# Reading an antibody interface on a plasmid stabilization protein

The target, a plasmid stabilization system protein from Methylococcaceae: MKHYQIVILPDAEQDLEASYLYIKEDSPKNALNWYQEIYSKIQKLSSLPLRCPLAPENDYFEEEIRHLIVKNYRVLFTINNDMVYILHARHGHQQWIKPQPPTT

The starting antibody Fv: VH: QVQLQQSGAELVRPGTSVKVSCKASGYFFQFFLMEWIKQRPGQGLEWIGVIQPNNGYINYNEKFRVKATLTADKSSSTAYMQLSSLTSDDSAVYFCARVTNGYWGQGTLVTVSA VL: DIVMTQAAPSVPVTPGESVSISCRSSKSLLDGKGDLDLFWFLQRPGQSPQVLIYRTSYRFSGVPDRFSGSGSGTAFTLRISRVEAEDVGVYYCMQSFQSPWTFGSGTRLEIK

In silico complex, binder last:
Amino acid sequence: MKHYQIVILPDAEQDLEASYLYIKEDSPKNALNWYQEIYSKIQKLSSLPLRCPLAPENDYFEEEIRHLIVKNYRVLFTINNDMVYILHARHGHQQWIKPQPPTT
Amino acid sequence: QVQLQQSGAELVRPGTSVKVSCKASGYFFQFFLMEWIKQRPGQGLEWIGVIQPNNGYINYNEKFRVKATLTADKSSSTAYMQLSSLTSDDSAVYFCARVTNGYWGQGTLVTVSA
Amino acid sequence: DIVMTQAAPSVPVTPGESVSISCRSSKSLLDGKGDLDLFWFLQRPGQSPQVLIYRTSYRFSGVPDRFSGSGSGTAFTLRISRVEAEDVGVYYCMQSFQSPWTFGSGTRLEIK
Repeated sequence: MKHYQIVILPDAEQDLEASYLYIKEDSPKNALNWYQEIYSKIQKLSSLPLRCPLAPENDYFEEEIRHLIVKNYRVLFTINNDMVYILHARHGHQQWIKPQPPTT
Repeated sequence: QVQLQQSGAELVRPGTSVKVSCKASGYFFQFFLMEWIKQRPGQGLEWIGVIQPNNGYINYNEKFRVKATLTADKSSSTAYMQLSSLTSDDSAVYFCARVTNGYWGQGTLVTVSA
Repeated sequence: DIVMTQAAPSVPVTPGESVSISCRSSKSLLDGKGDLDLFWFLQRPGQSPQVLIYRTSYRFSGVPDRFSGSGSGTAFTLRISRVEAEDVGVYYCMQSFQSPWTFGSGTRLEIK
């Protein structure tokens, strides 16, 4: 079985930290449990990531974007060779924000 | 704040081994890859390999497969790299890093001298 | 292994001017799905490398907008406009398209 390296990109790390801090304001215990669960599920994408469905956001990107759903959060990712790039983690029903245009 | 604090400089003799440590703080250590990078004086950067601390998965650059051994201790949030059968070619600064996220240790100078 | 080539070992520049640093890969980094696999780093003297650009063209947080990246396939460019003295150092490209991840040989930016 092919093993994929999980690369959590900066925007995704920022999304995850923001959600953690938001939950922590109400319940530090729930935030920790959420953090551990979502990262654990992300790490499981090292196996069979192609089984996750395509995300609605594909219309906005050149990449083939898939998503993993953990509770009320959608983890957006794409697969390139041996890498799974984690692009964002959004609360359910949030629209994908298009990537910032190339730098000037 | 994410910090990667590496062990101090090593002066060692040829044929021996050395173990460099990298203590992580400010994030959940077990969920992020830890990478090791070699830089010889006045030379470029070489990727040694990567370890996934949550399950111990390791992917070595084949050039370093025999030279380097990567390990991680989740309970202390510390990654280790052991270099074996040291020669003068192993004299370098070694970094631990979360390369794609921009977090680098300060580097550990290893000097192999007769 | 993918060889990353930075043909210029150094590039002199006058402060306030613009400069481009080139990087070529021995294999196309284009996988039909985008430009995820190319990074640029700056290593200032005595320091650890710092990320400037990820995904070929996206600036890392805190990186001034005078740094920009472009390219696709096998050819990539880092452009630095209005060069300042603090930009002195060695610039490396790196590919994450496949293991082992490999760096270019570096291009030293020097003030004339």

Binder residues are marked HC (heavy chain) or LC (light chain) and numbered sequentially along each chain; unmarked residues belong to the target. All structures and binding outcomes were computed, with no experiment behind them.

The heavy chain lay against the target's first strand, around Val7, and helical residues including Glu13 and Tyr39. The light chain reached Leu9, Pro10, the strands bearing Asn80 and Tyr85, and an acidic loop from Glu62 to Glu64. Each trial altered the parent, the best design so far.

## The rim and the central strands

Trial 1 combined HC p.Tyr57Lys and LC p.Asp31Leu, at residues that touched His3 and Asn80, respectively. With these substitutions, the binder was predicted to bind about as tightly, and the parent stayed. Both replacements kept those contacts, suggesting some tolerance at each site. LC Lys33 lost its salt bridge to Glu64, while LC Arg55 gained one to Asp11.

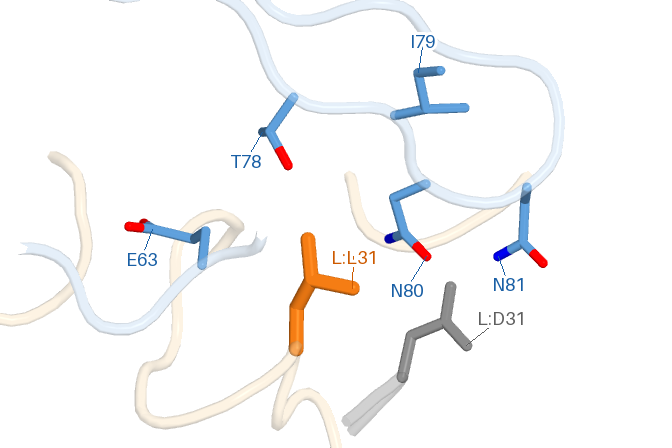
LC p.Asp31Leu near Ile79, Asn80 and Asn81, with the old side chain gray, the new orange and target residues blue. Each close-up shows one of several predicted models, with close polar atoms joined by dashes; the text counts only contacts that most of the models share.

Trial 2 introduced HC p.Thr100Pro and LC p.Ser96His. The threonine had rested on Val7, and the serine had hydrogen-bonded to Tyr85. The variant was predicted to outbind the parent and replaced it. Both new residues packed against Val7, and LC His96 kept the backbone bond to Tyr85 but not the side-chain one. The rings may have fitted this nonpolar patch better, though neither was tested alone.

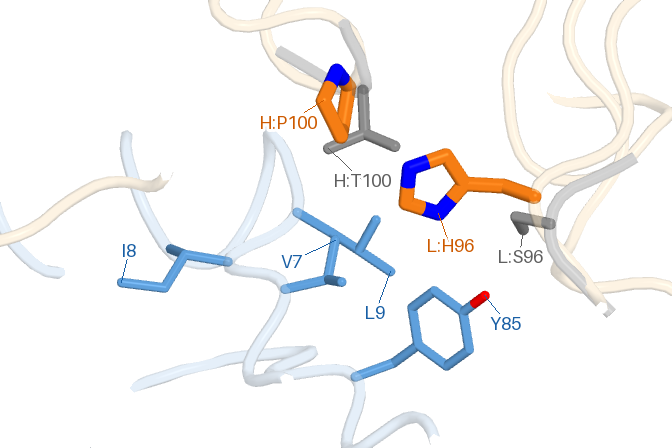
LC p.Ser96His and HC p.Thr100Pro beside Val7 and Tyr85.

## The helical face

Trial 3 made HC p.Gln30Met and HC p.Phe32Arg. The glutamine's backbone had bonded to Tyr39, and the phenylalanine had packed against Ile8 and Glu13. The pair was strongly unfavorable for predicted binding and was dropped. No reliable complex emerged, leaving no contacts to inspect. Burying a charge beside Ile8 was a plausible cause, since methionine could still have supplied the backbone bond.

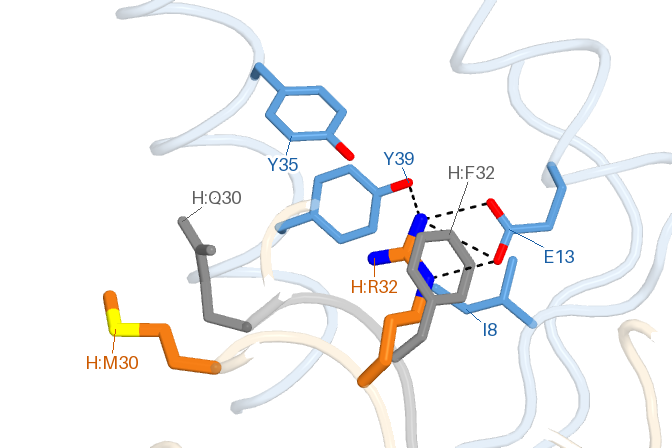
HC p.Phe32Arg and HC p.Gln30Met with Ile8, Glu13 and Tyr39.

Trial 4 paired HC p.Phe31Tyr with HC p.Arg98Val. The phenylalanine had lain against Tyr35, Gln36 and Tyr39, while the arginine had formed a salt bridge with Glu13. The changes appeared inconsequential for modelled binding and were not kept. The tyrosine touched Tyr39 and Gln43, and the valine made no lasting contact. HC Tyr103 gained a hydrogen bond to Glu13, perhaps compensating for the missing bridge.

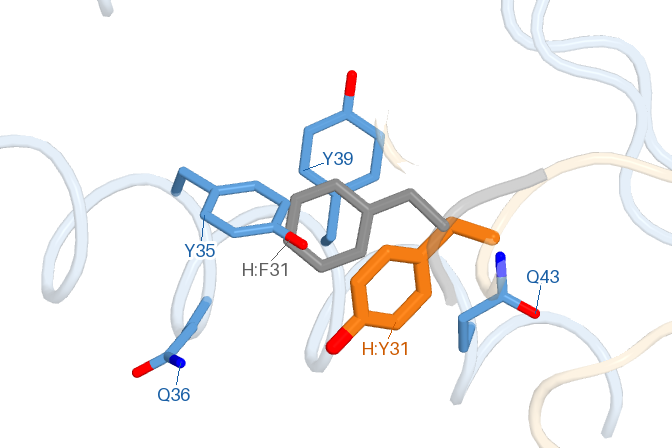
HC p.Phe31Tyr among Tyr35, Gln36, Tyr39 and Gln43.

## Around Leu9 and Pro10

Trial 5 tested HC p.Pro100Val and LC p.Tyr54Met, whose original rings met Val7 and Pro10, respectively. Predicted affinity was roughly maintained, so the parent stood. The valine only grazed Val7, Leu9 and Pro10, while methionine still covered Pro10. Modest nonpolar side chains apparently sufficed.

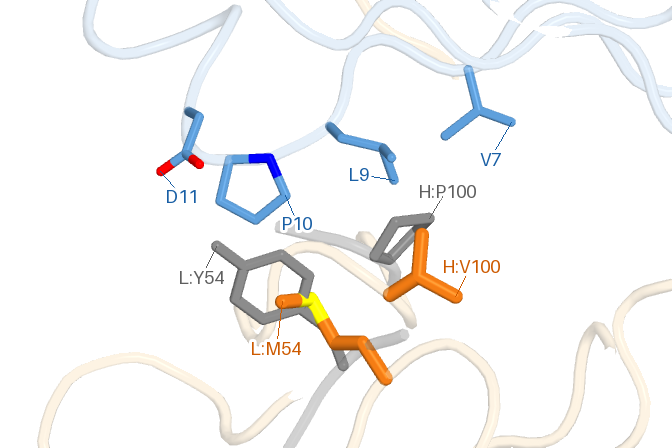
HC p.Pro100Val and LC p.Tyr54Met near Val7, Leu9 and Pro10.

Trial 6 combined HC p.Tyr103Lys and LC p.Arg55Gln. The tyrosine had brushed Glu13; the arginine had packed on Leu9 and paired with Glu63. With these substitutions, the binder was expected to bind less tightly and was set aside. The lysine found no stable partner, and glutamine retained Leu9 but lost the salt bridge. That missing charge was the likeliest explanation.

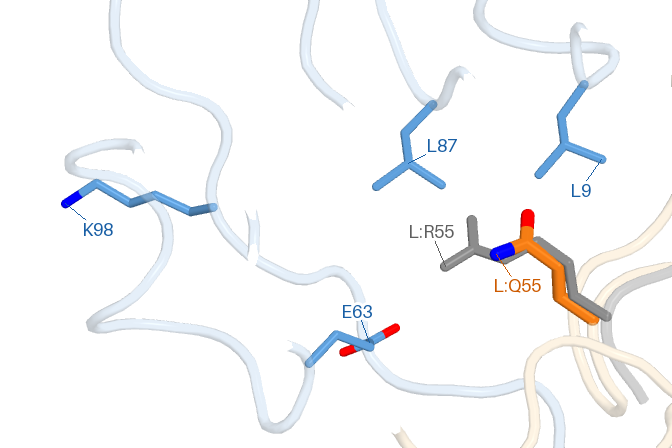
LC p.Arg55Gln with Leu9 and Glu63.

## The flanks of the site

Trial 7 brought in LC p.Leu36Pro and LC p.Tyr58Phe. The leucine had contacted Glu63 and Thr78, and the tyrosine had skimmed Gln100, Pro101 and Thr103 in the target's tail. The variant roughly matched the parent in predicted binding and was not adopted. Proline only brushed Asn80, and phenylalanine made no consistent contact. New backbone bonds from LC Leu29 and LC Asp31 to Asn80 may have offset the lost packing.

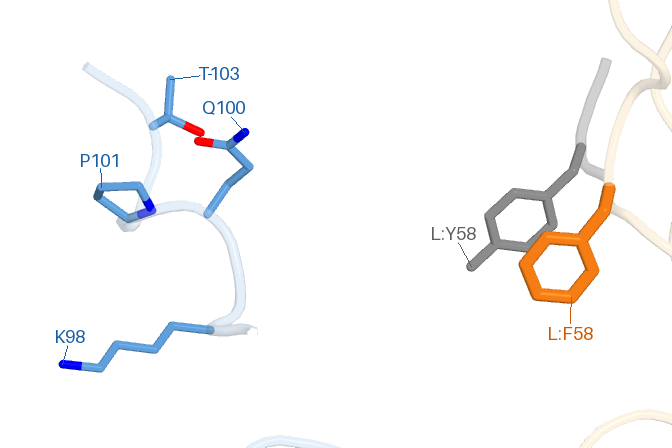
LC p.Tyr58Phe near Gln100, Pro101 and Thr103.

Trial 8 made HC p.Phe28Ala and LC p.Tyr54Trp. The phenylalanine had nestled against Tyr20, Leu32 and Tyr35, and the tyrosine against Pro10. The pair was strongly unfavorable for computed binding and was discarded. Alanine reached only Tyr35, while tryptophan sat on Leu9 instead of Pro10. Lost hydrophobic burial, an oversized ring, or both could have been responsible.

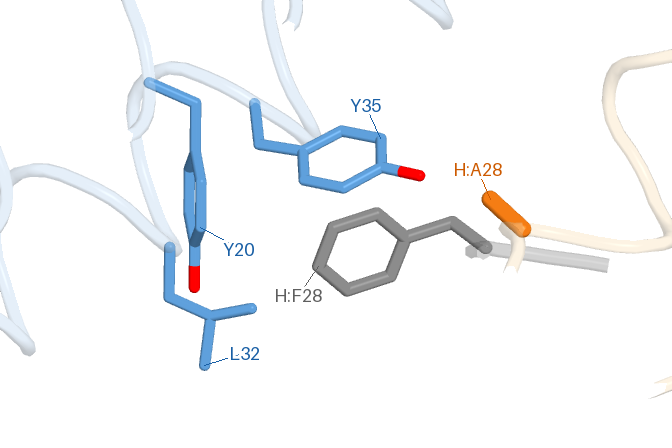
HC p.Phe28Ala beside Tyr20, Leu32 and Tyr35.

## The acidic loop and the heavy-chain edge

Trial 9 introduced LC p.Asp31Asn and LC p.Gly34Ser. The aspartate had touched Asn80 and bonded to the Asn81 backbone, while the glycine had scarcely reached Asn80. The substitutions appeared beneficial to predicted binding, and this design became the parent. Asparagine stayed on Asn80 and bonded to the Ile79 backbone, and serine packed against Glu63. Removing a negative charge near the acidic loop may have helped, but leucine had also done so in trial 1 without a gain.

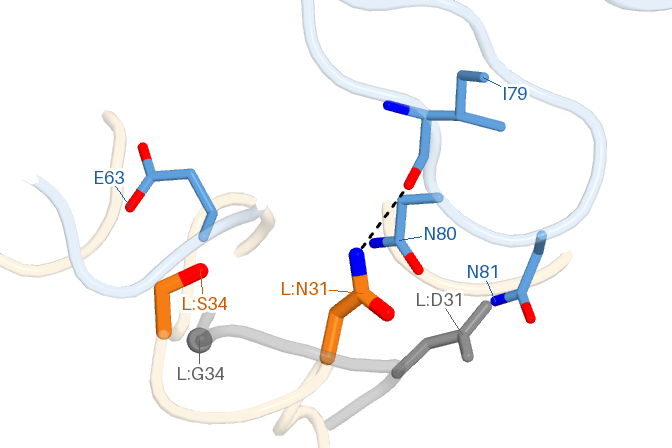
LC p.Asp31Asn and LC p.Gly34Ser with Glu63, Ile79 and Asn80.

Trial 10 tested HC p.Asn54Phe and LC p.Gly32Arg, where neither original residue held a steady contact. Predicted affinity increased, and both were carried forward. Phenylalanine settled against Ser40 and Gln43, while arginine lay along Glu63 and Glu64 and formed a salt bridge with the latter. Either could have contributed, one by covering helix surface and the other by complementing the loop's charge.

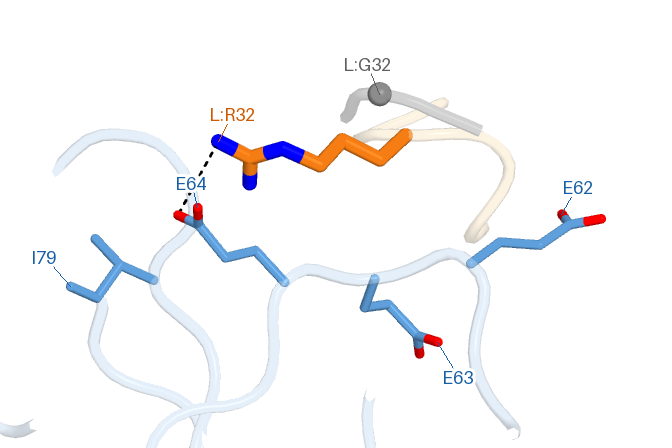
LC p.Gly32Arg beside Glu62, Glu63 and Glu64.

Trial 11 combined HC p.Leu33Val, at a residue touching Ile6, with LC p.Arg32Thr, at the Glu63 and Glu64 contact. With these changes, the binder was predicted to bind less tightly, so the parent remained. Valine only grazed Gln5 and Ile6, and threonine had no regular partner, although LC Lys33 moved onto both glutamates. Shorter reach and the lost charge probably mattered.

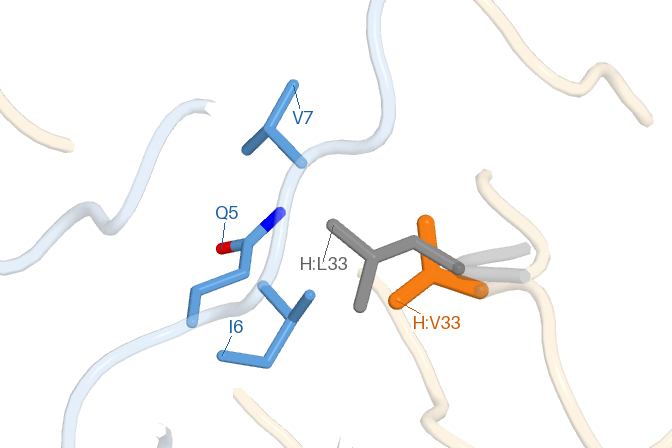
HC p.Leu33Val alongside Gln5, Ile6 and Val7.

## The strands and their neighbors

Trial 12 made HC p.Phe32Glu and LC p.Asp37Val. The phenylalanine had packed against Ile8, Glu13 and Tyr39, and the aspartate had hydrogen-bonded to Asn80 and Tyr85. The variant underperformed the parent in predicted binding and was dropped. Glutamate barely reached Ile8 and Tyr39, while valine touched Tyr85 without either bond. Together with trial 3, this suggested that HC position 32 suited a ring better than either charge, though the lost bonds may also have counted.

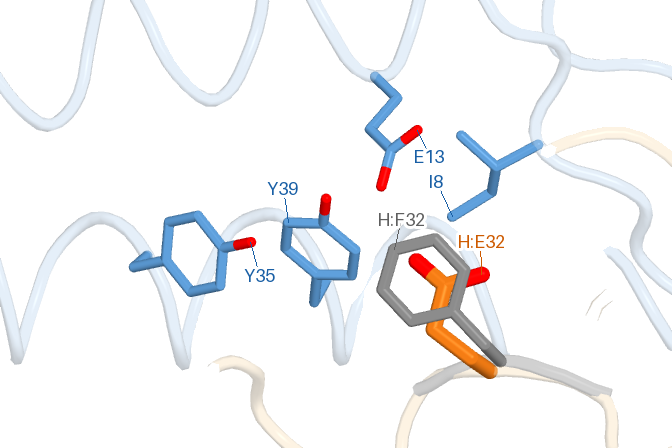
HC p.Phe32Glu among Ile8, Glu13 and Tyr39.

Trial 13 paired LC p.Arg55His with LC p.Phe97Leu. The arginine had engaged Leu9 and Glu63, and the phenylalanine had covered Asn80 and Asn81. The pair was unfavorable for modelled binding and was not kept. Histidine only brushed Leu9, and leucine retained just the backbone bond to Asn81. As in trial 6, losing the Glu63 bridge was a likely factor, here alongside reduced packing.

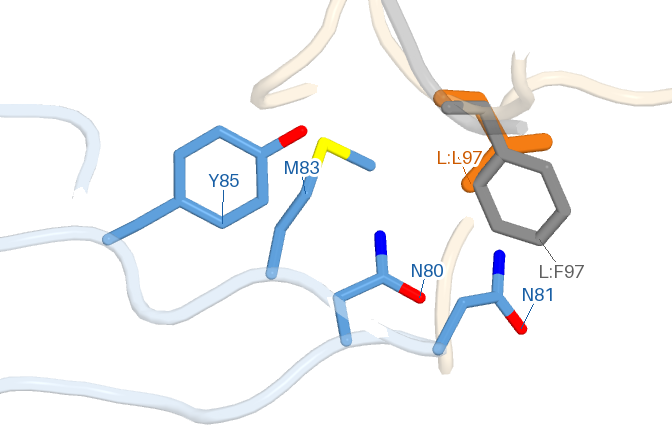
LC p.Phe97Leu near Asn80 and Asn81.

Trial 14 introduced HC p.Gln52Leu and HC p.Pro100Trp. The glutamine had bonded to His3 and Gln43, and the proline had rested on Val7. The substitutions appeared detrimental to predicted binding and were discarded. Leucine touched Gln43 but could not replace the bonds. Tryptophan spanned Val7, Leu9 and Tyr85, yet LC His96 lost its bond to Tyr85 and LC Tyr54 its bond to Asp11, suggesting crowding.

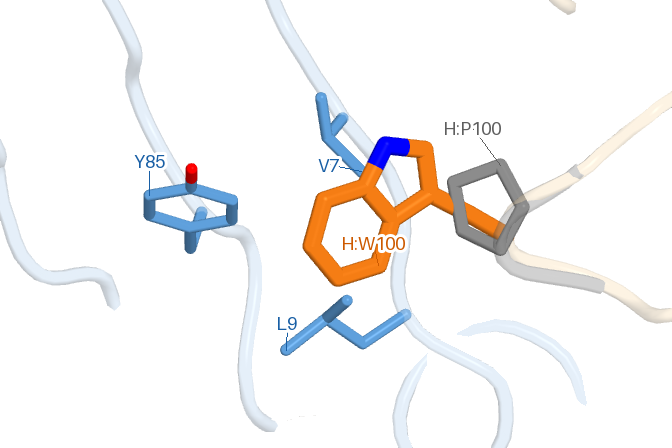
HC p.Pro100Trp with Val7, Leu9 and Tyr85.

Trial 15 tested HC p.Tyr57Ile and HC p.Arg98Lys. The tyrosine had contacted His3 and Gln5, and the arginine had paired with Glu13. Predicted affinity decreased, leaving the parent in place. Isoleucine kept only His3, and lysine preserved the salt bridge, but HC Asn101 lost its bonds to Glu13 and the Ile8 backbone. Since both positions had tolerated other replacements, this indirect loss may have mattered most.

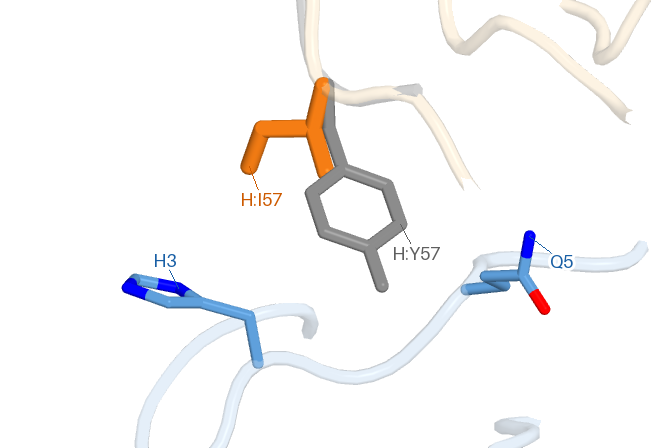
HC p.Tyr57Ile beside His3 and Gln5.

Trial 16 combined LC p.Asn31Thr and LC p.Phe60Ile. The asparagine had touched Asn80 and bonded to the Ile79 backbone, and the phenylalanine had lain on Pro10. With these substitutions, the binder was expected to bind about as tightly, and the parent stayed. Threonine kept Asn80 and isoleucine kept Pro10, so the lost Ile79 bond seemed dispensable.

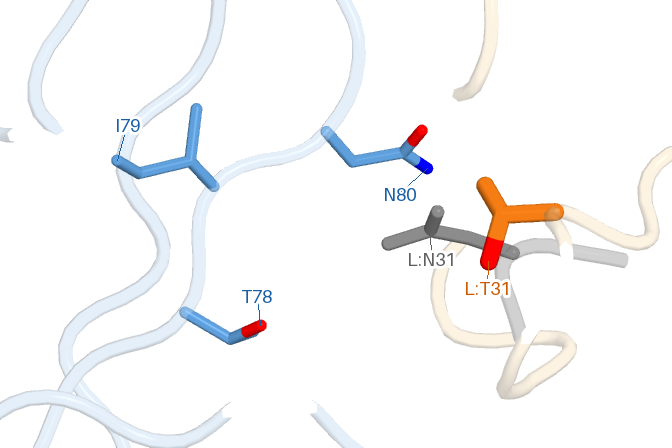
LC p.Asn31Thr near Thr78, Ile79 and Asn80.

## What this target wants

The best design came from trial 10 and carried HC p.Asn54Phe and p.Thr100Pro, with LC p.Asp31Asn, p.Gly32Arg, p.Gly34Ser and p.Ser96His. It had a confidently modelled interface and was predicted to bind far better than the start.

Its sequence: VH: QVQLQQSGAELVRPGTSVKVSCKASGYFFQFFLMEWIKQRPGQGLEWIGVIQPFNGYINYNEKFRVKATLTADKSSSTAYMQLSSLTSDDSAVYFCARVPNGYWGQGTLVTVSA VL: DIVMTQAAPSVPVTPGESVSISCRSSKSLLNRKSDLDLFWFLQRPGQSPQVLIYRTSYRFSGVPDRFSGSGSGTAFTLRISRVEAEDVGVYYCMQHFQSPWTFGSGTRLEIK

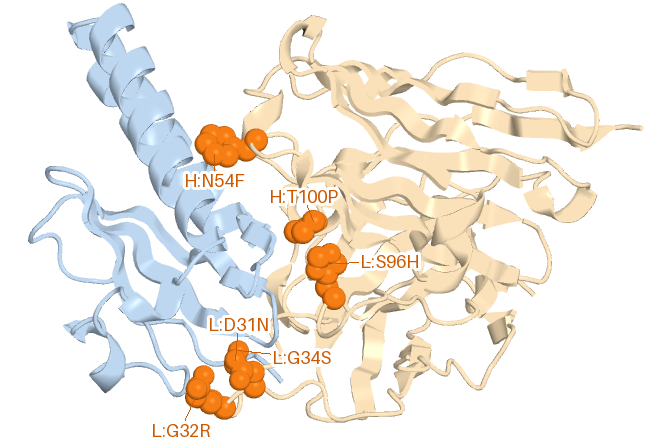
The whole final complex, with the target pale blue, the binder pale orange and side chains that differ from the start as orange spheres.

Because substitutions came in pairs, each position's role remained an inference. The predictions favored aromatic rings at HC 28, 32 and 54 against the helical face and at LC 97 over Asn80 and Asn81. Along the first strand, they favored leucine at HC 33, a compact residue at HC 100 and histidine at LC 96. Arginines at LC 32 and 55 suited the acidic loop, with serine at LC 34 nearby. HC Gln52, HC Asn101 and LC Asp37 supplied hydrogen bonds that seemed worth preserving, whereas LC 31, 58 and 60 tolerated some change.

The predictions argued against charge at HC 32, alanine at HC 28, tryptophan at HC 100 or LC 54, and removing the arginines that faced Glu63 and Glu64.